Engineer: The target is sterile alpha motif domain-containing protein 3-like, from Clupeocephala.

Target sequence: MRTTGKYFWRVLDQNENEDPDPDPDFHGLFGVLQSALRDVQVEMQCRYCKFSAQHQDNLDSHTRGLLKMYRAKANQGKGREMEALLENLDCQTTNLTAHRRCTVLRGLPLYMREEPSISKTLLDTEALEDHTKNVKIGIFEVVKGSAEPSRSHTSVVNVAVVLEEEVVMANLPDYTNAFILLFGLLYALNIEYTKDLKYTFEVVQKVFLHLGNECTARVQSLKNKLSHI

Starting minibinder: MSLPEEFDARMDKLVERVRSLLKELAENKGDPEKAASIISDIQNTIREMAAESKRALRLAENNFEDFFKVKALIYKHFGLVHNLLKEAAKQ

Predicted structure:
């Protein structure tokens, strides 16, 4: 029953294959269909951002506590990756709320002792579709290419969500939006969380969004710590 | 009925309207004025699909499950119309 749904997740971008030349009446009909779908996709993009923003308040209510917990763990010398993440945050001078949200979400797998494998960085010169093979769940961040890659001022220009080897959402504004929307897909489609992020997704589900019932012991421990901060 | 179920049913009706109009178009190939009117009706039906889709997305914005179910149904029905147009264009 759910098998046909997989083929309807695709984002209609551009067809690199030239369509057979139908007569002019059908050329116009394909044009109207493409335009209508694009109009709906603009609405989807607006709703992605609004939907994400409506749930970011729940994330924000925990941001201070989580960052405090992350810093305590980094100070114990048990997290080189956590230290680097926090140093990156501390260097930011603009968009501080957005950077804090992103840092909380990127740091959560590290704090939960999980090894996230879903994130991938691509250059804007690369086709996303060339990288989706064998990707069950992914977040692709597209950055501008630079002549100085080691010290370049890379800027994320596009974020995409990959599910079952297909790009299912694209042109998202940042990692935070992509992560929240990816979780929404997994939850709505009843897809089992991957082992390398199961506790992270449970925190999003049960602590940030208050969905579902009892927590695992690990997530309950985090929830208890947050309530005492 | 749930919001995704109601939306699916409304879109089913619009897709069936496109199917019927494409059959009528094939039957009226020799009448340019009637063919043009039928093409216009197909275009308007596709625009109705977009309007219904936007409405459903707005109604679903506070419910993760409904939002993503509606999204899947949008691509399902637009895909069905795309296939109908492809098949009709081969004739």
């Amino acid at each position: 029953m759910r098998t046909t749904g997989k083929y309807f997740w695709r984002v209609l971008d551009q067809n690199e294959n030239e369509d057979p030349d139908p007569d002019p009446d059908f050329h116009g009909l394909f044009g109207v269909l493409q335009s209508a779908l694009r109009d709906v996709q603009v609405e989807m993009q607006c709703r992605y951002c609004k939907f994400s923003a409506q749930h970011q308040d729940n994330l924000d209510s925990h941001t201070r506590g989580l960052l405090k917990m992350y810093r305590a763990k980094a100070n114990q010398g048990k997290g080189r990756e956590m230290e680097a993440l926090l140093e990156n945050l501390d260097c930011q001078t603009t968009n501080l709320t957005a950077h804090r949200r992103c840092t909380v979400l990127r740091g959560l797998p590290l704090y939960m002792r999980e090894e996230p494998s879903i994130s991938k960085t691509l250059l804007d010169t690369e086709a996303l579709e060339d990288h989706t093979k064998n990707v069950k769940i992914g977040i692709f961040e597209v950055v501008k290419g630079s002549a100085e890659p080691s010290r370049s001022h890379t800027s994320v220009v596009n974020v995409a969500v990959v599910l079952e080897e297909e790009v299912v959402m694209a042109n998202l504004p940042d990692y935070t939006n992509a992560f929240i929307l990816l979780f929404g897909l997994l939850y709505a489609l009843n897809i089992e969380y991957t082992k390398d992020l199961k506790y992270t997704f449970e925190v999003v589900q049960k602590v940030f969004l208050h969905l579902g019932n009892e927590c695992t012991a690990r997530v309950q421990s985090l929830k208890n710590k947050l309530s005492h901060i | 009925m749930s919001l995704p179920e109601e939306f699916d049913a409304r879109m089913d009706k619009l897709v069936e309207r496109v199917r019927s109009l494409l059959k009528e178009l094939a039957e009226n190939k020799g009448d340019p004025e009637k063919a043009a009117s039928i093409i216009s009706d197909i275009q308007n039906t596709i625009r109705e699909m977009a309007a219904e889709s936007k409405r459903a997305l707005r109604l679903a914005e506070n419910n993760f499950e409904d939002f993503f179910k509606v999204k899947a149904l949008i691509y399902k029905h637009f895909g069905l119309v795309h296939n109908l147009l492809k098949e009709a264009a081969k004739q």

Analyst: All structures and effects on binding here are computed predictions, not measurements.

Engineer: Binder Arg58 pairs with target Glu43, Phe68 lies against the target's Leu181 to Ala188 stretch, and Phe78 touches target Leu33, Ala36 and Leu37. What happens to binding in the R58E, F68Q, F78Q variant?

Analyst: It likely stays put, so the parent sequence, our best so far, stands. Glu58 meets target Arg47, Gln68 shifts to target Tyr187 and Leu211, and Gln78 keeps both leucines. Relieving charge repulsion near Arg47 may offset the lost rings and salt bridge.

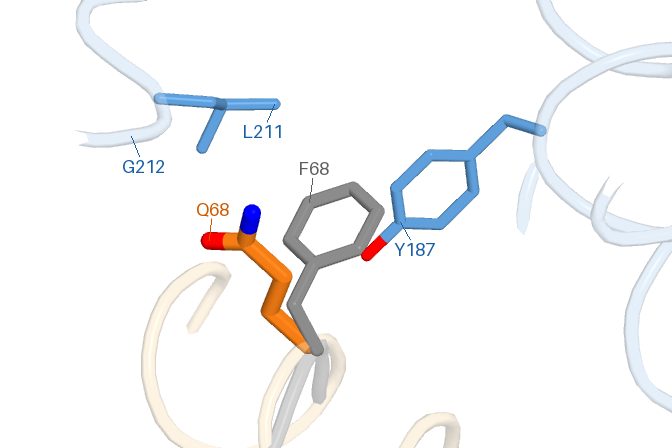
F68Q, with the old side chain gray, the new orange, and target Tyr187, Leu211 and Gly212 blue. Here and below, any dashes link polar atoms that lie close in one sampled model; the description keeps to bonds found in a majority of the models.

Engineer: Binder Lys71 touches target Met44, Tyr48 and the Val168 backbone, and Ala89 touches target Phe26. Should K71Q and A89F go into the affinity-maturation round?

Analyst: Yes; they are predicted to boost binding, and both enter the parent sequence. Gln71 hydrogen-bonds to target Tyr48, while Phe89 spreads over target Asp23, Asp25, Phe26 and Leu29. The ring may bury more surface, though either substitution could be responsible.

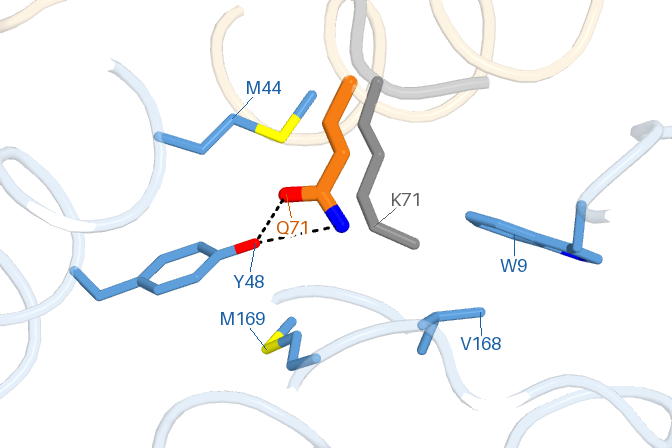
K71Q near target Met44, Tyr48 and Val168.

Engineer: Binder Gln43 rests on target Leu29 and Val32. Does Q43S leave binding intact?

Analyst: Yes, predicted binding is essentially untouched. Serine still reaches Val32, suggesting that extra length adds little. The parent sequence keeps Gln43.

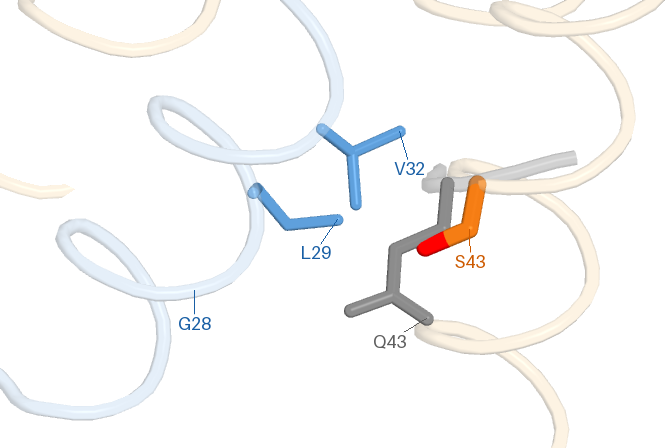
Q43S beside target Gly28, Leu29 and Val32.

Engineer: Binder Phe67 contacts target Arg47, Tyr48 and Phe51, while Phe68 covers target Met169, Gly184, Leu185 and Ala188. Is F67K with F68H likely to strengthen binding?

Analyst: No, it probably weakens it greatly, and both are dropped. Lys67 keeps target Tyr48 and Phe51, and His68 meets target Leu181, Gly184 and Ala188. Two polar groups presumably suit this largely nonpolar surface poorly, but their effects cannot be separated.

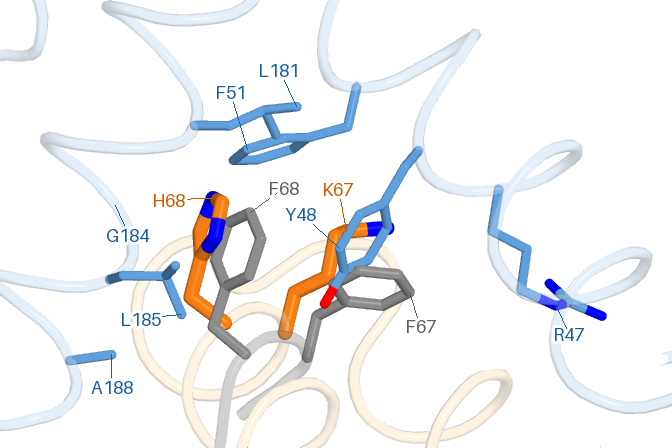
F67K and F68H among target Tyr48, Phe51, Leu181 and Ala188.

Engineer: Binder Lys69 leans on target Leu189. Tighter or looser binding after K69V?

Analyst: Looser, by prediction, so Lys69 stays. Valine only grazes target Ala188 and may be too short to replace the packing of lysine's long carbon chain.

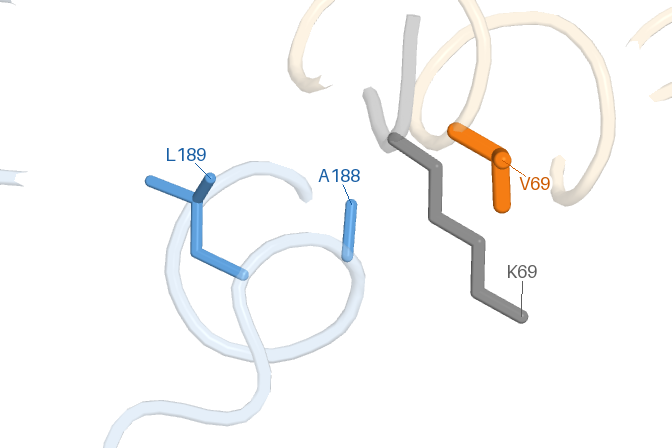
K69V near target Ala188 and Leu189.

Engineer: Binder Phe67 still sits on target Arg47, Tyr48 and Phe51, and Phe78 on target Leu33, Ala36 and Leu37. Would F67W with F78Q be a gain or a loss?

Analyst: A large predicted loss, and neither is kept. Trp67 trades target Arg47 for Met44, and Gln78 loses target Ala36. F78Q was tolerated earlier, which casts suspicion on tryptophan's bulk, although the accompanying substitutions differed.

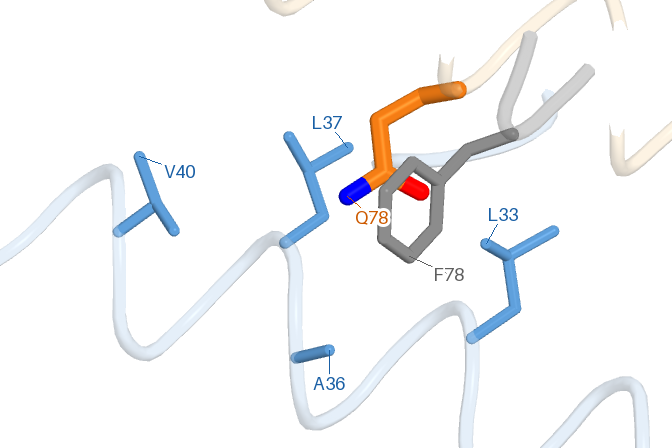
F78Q facing target Leu33, Ala36, Leu37 and Val40.

Engineer: Binder His82 touches target Leu12, Glu16, Phe30 and Leu33, and Lys86 touches target Glu16 and Phe26. What happens to binding with H82Y and K86L?

Analyst: It likely goes down, so the parent sequence stands. Tyr82 contacts target Tyr7, Val11, Phe30 and Leu33, while Leu86 hardly reaches the target. Neither retains Glu16, but the contacts do not single out a cause.

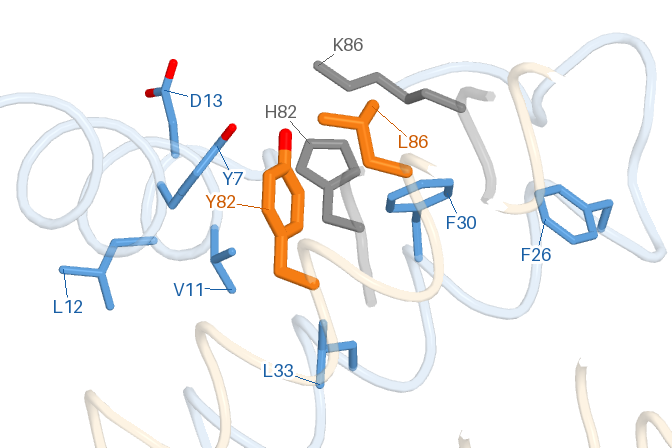
H82Y and K86L with target Tyr7, Val11, Phe30 and Leu33.

Engineer: Binder Phe68 and His82 have those same partners, and Gln71 contacts target Met44 and Tyr48. Should F68K, Q71I and H82F go forward together?

Analyst: No; the set is predicted to undermine binding. Lys68 keeps only target Gly184 and Ala188, Ile71 meets target Met44 and Leu185, and Phe82 lies among target Trp9, Val11, Phe30 and Leu33. A charge on the nonpolar patch at binder position 68 is one plausible cost.

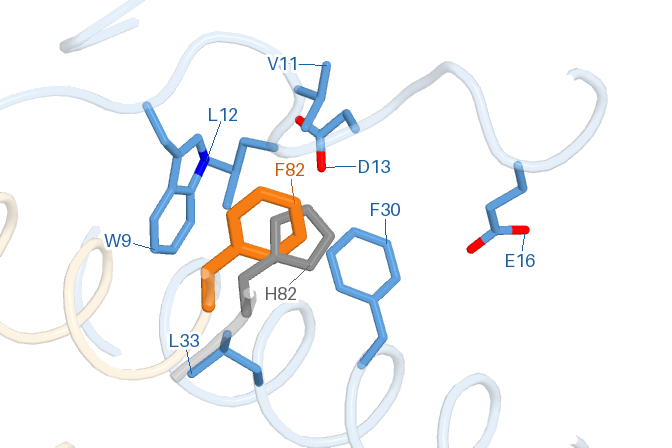
H82F among target Trp9, Val11, Phe30 and Leu33.

Engineer: Binder Ile42 touches target Leu29, Ala72 touches target Tyr7, Trp9 and Leu189, and Phe78 touches target Leu33, Ala36 and Leu37. Do I42T, A72I and F78I leave binding intact?

Analyst: Yes, and predicted binding improves, so all three join the parent sequence. Thr42 and Ile78 keep their leucine partners, while Ile72 reaches target Phe8, Leu185, Ala188 and Leu189. It may fill that hydrophobic patch better than alanine, though its share is not isolated.

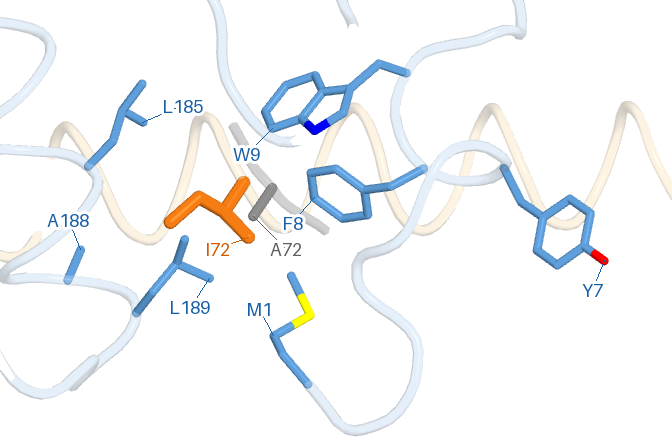
A72I beside target Phe8, Leu185, Ala188 and Leu189.

Engineer: Binder Gln71 now lies against target Met44 and Leu185, without its hydrogen bond. Is Q71I alone likely to strengthen binding?

Analyst: Yes, likely, and it is carried forward. Isoleucine keeps both partners and probably suits them better than an amide, and binder Tyr75 gains a hydrogen bond to the target's Val168 backbone. A helpful substitution can thus appear in a losing combination, as this one did earlier.

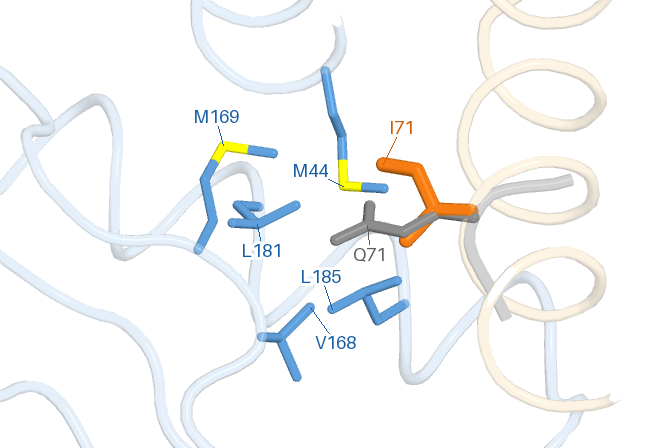
Q71I near target Met44, Val168 and Leu185.

Engineer: Lys29, in a binder loop, just brushes target Asp23. Tighter or looser after K29T?

Analyst: Neither, really, in the prediction, so Lys29 remains. Threonine makes no lasting target contact, and there was probably little to lose.

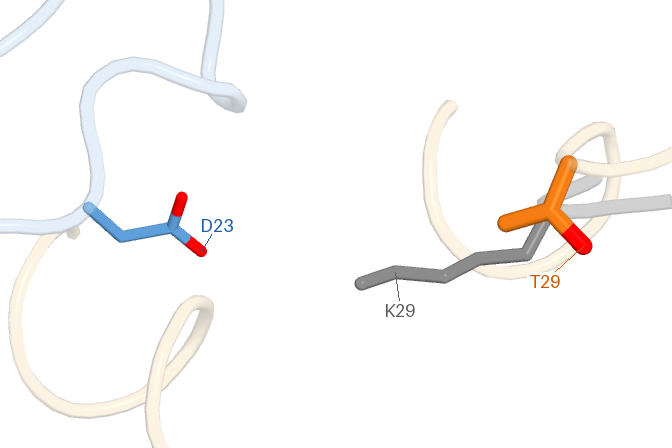
K29T near target Asp23.

Engineer: Binder Ala50 sits against target Ala36. Would A50N be a gain or a loss?

Analyst: Neither one is predicted, and Ala50 stays. Asparagine keeps Ala36 and hydrogen-bonds to target Asp39, but neighboring binder residues lose target Val32 and Val40, perhaps cancelling the benefit.

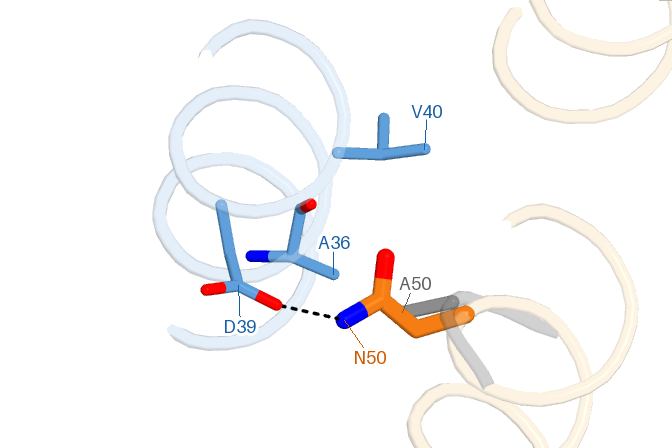
A50N with target Ala36, Asp39 and Val40.

Engineer: The binder's own Arg47 touches target Val32. What happens to binding in the R47K variant?

Analyst: It likely stays put, and arginine is retained. Lysine also touches Val32, so either long side chain seems to serve.

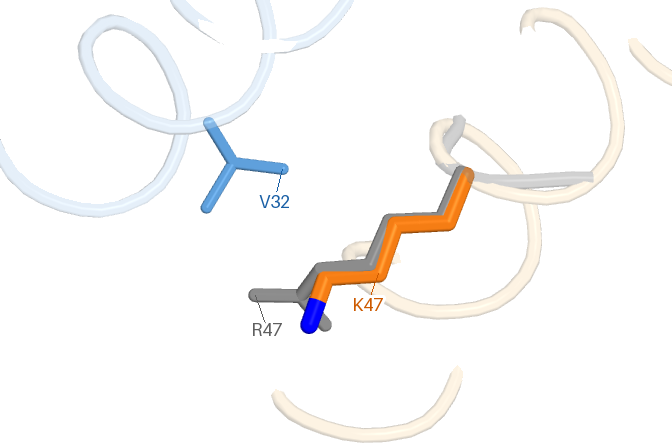
Binder R47K beside target Val32.

Engineer: Binder Thr42 touches target Leu29, Phe68 spans target Tyr48, Phe51, Leu181, Gly184 and Leu185, and Phe89 covers the area around target Phe26. Should T42I, F68Q and F89A go into affinity maturation?

Analyst: No; together they are expected to weaken binding. Ile42 keeps target Leu29, but Gln68 holds only target Gly184 and Leu185, and Ala89 only target Phe26. Removing both rings probably sacrifices buried surface, though F68Q was tolerated in another combination.

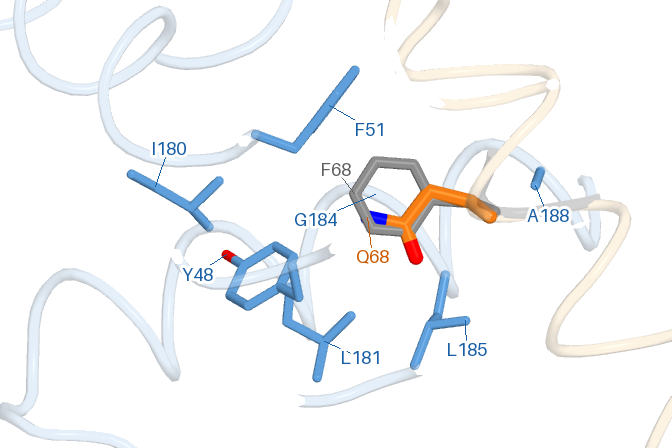
F68Q among target Tyr48, Phe51, Gly184 and Leu185.

Engineer: Binder His82 now contacts target Val11, Phe30 and Leu33. Does H82N leave binding intact?

Analyst: Yes, modelled binding is about the same, and His82 stays. Asparagine gives up Phe30 but hydrogen-bonds to the target's Arg10 backbone, possibly an even exchange.

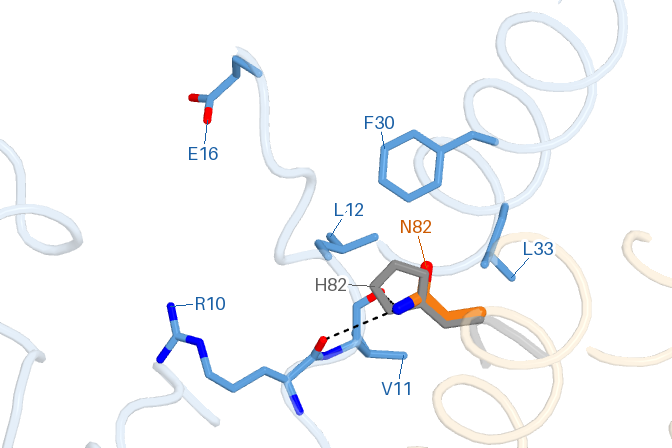
H82N with target Arg10, Val11, Phe30 and Leu33.

Engineer: Binder His82 has those same contacts, Thr42 touches target Leu29, and Lys86 touches target Glu16. Are T42L, H82F and K86E likely to strengthen binding?

Analyst: No, they are probably neutral, and none is adopted. Leu42 keeps target Leu29, Phe82 keeps target Phe30 and Leu33, and Glu86 only skims target Phe26. These positions appear permissive, so losing Glu16 is unlikely by itself to explain the H82Y, K86L result.

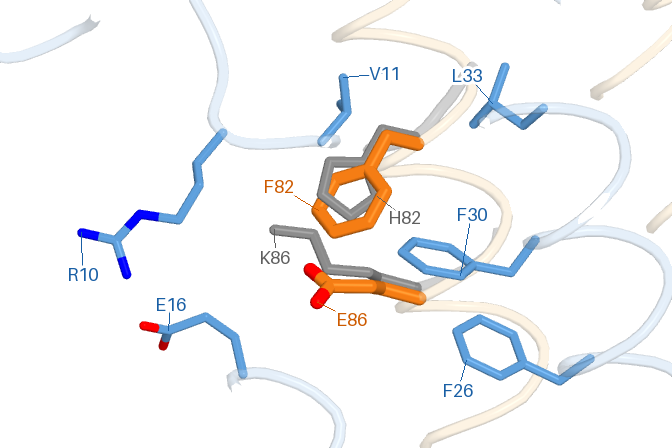
H82F and K86E near target Glu16, Phe26, Phe30 and Leu33.

Engineer: Binder Phe64 nestles among target Phe51, His55, Phe183, Gly184, Leu209 and Leu211. Tighter or looser after F64R?

Analyst: Looser is the prediction, so Phe64 stays. Arginine retains only Phe51 and His55, probably because its charge is ill suited to the hydrophobic pocket.

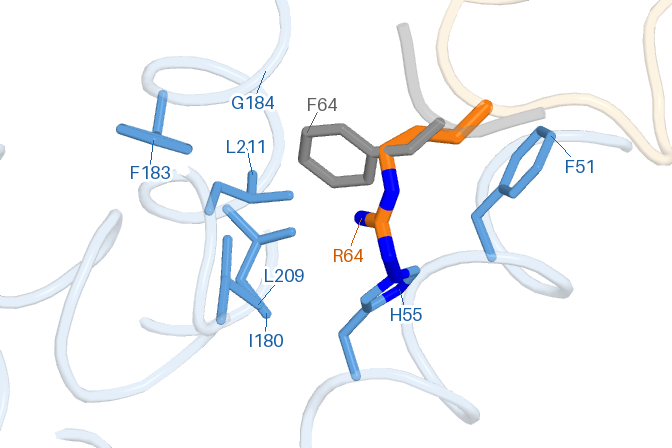
F64R with target Phe51, His55, Phe183 and Leu209.

Engineer: Which variant ranks best overall?

Analyst: The one carrying I42T, K71I, A72I, F78I and A89F relative to the start. Its predicted binding is far better, and its interface is modelled with confidence.

Final sequence: MSLPEEFDARMDKLVERVRSLLKELAENKGDPEKAASIISDTQNTIREMAAESKRALRLAENNFEDFFKVIILIYKHIGLVHNLLKEAFKQ

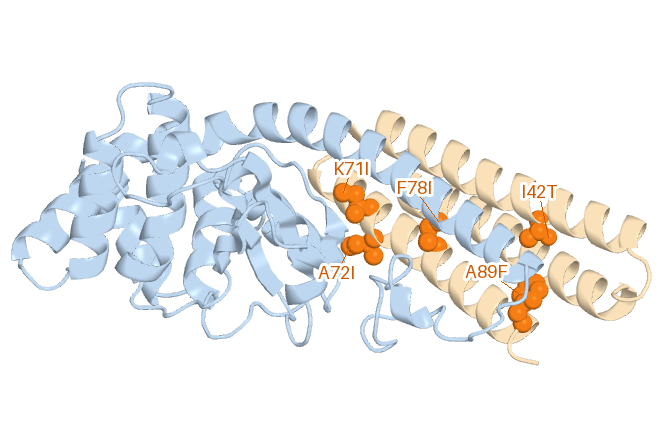
The final complex, with the target pale blue, the binder pale orange and the substituted side chains as orange spheres.

Engineer: What does this target want from a binder?

Analyst: The predictions favor a hydrophobic face along the binder's third helix. Phe64, Phe67 and Phe68 cover the surface around target Phe51 and Gly184, Ile71 and Ile72 meet target Leu185, Ile78 lies on target Leu33 and Leu37, and Phe89 covers target Phe26. Single substitutions support phenylalanine over arginine at 64, lysine over valine at 69, and isoleucine over glutamine at 71; the other preferences come from combinations.

Binder Tyr75 adds hydrogen bonds, and Lys54 and Glu61 form salt bridges with target Asp39 and Arg47, though no variant tests them. Binder positions 29, 42, 43, 47, 50 and 82 tolerate some variety. The predictions argue against charge in the phenylalanine cluster, stripping several rings at once and, less certainly, extra bulk at 67.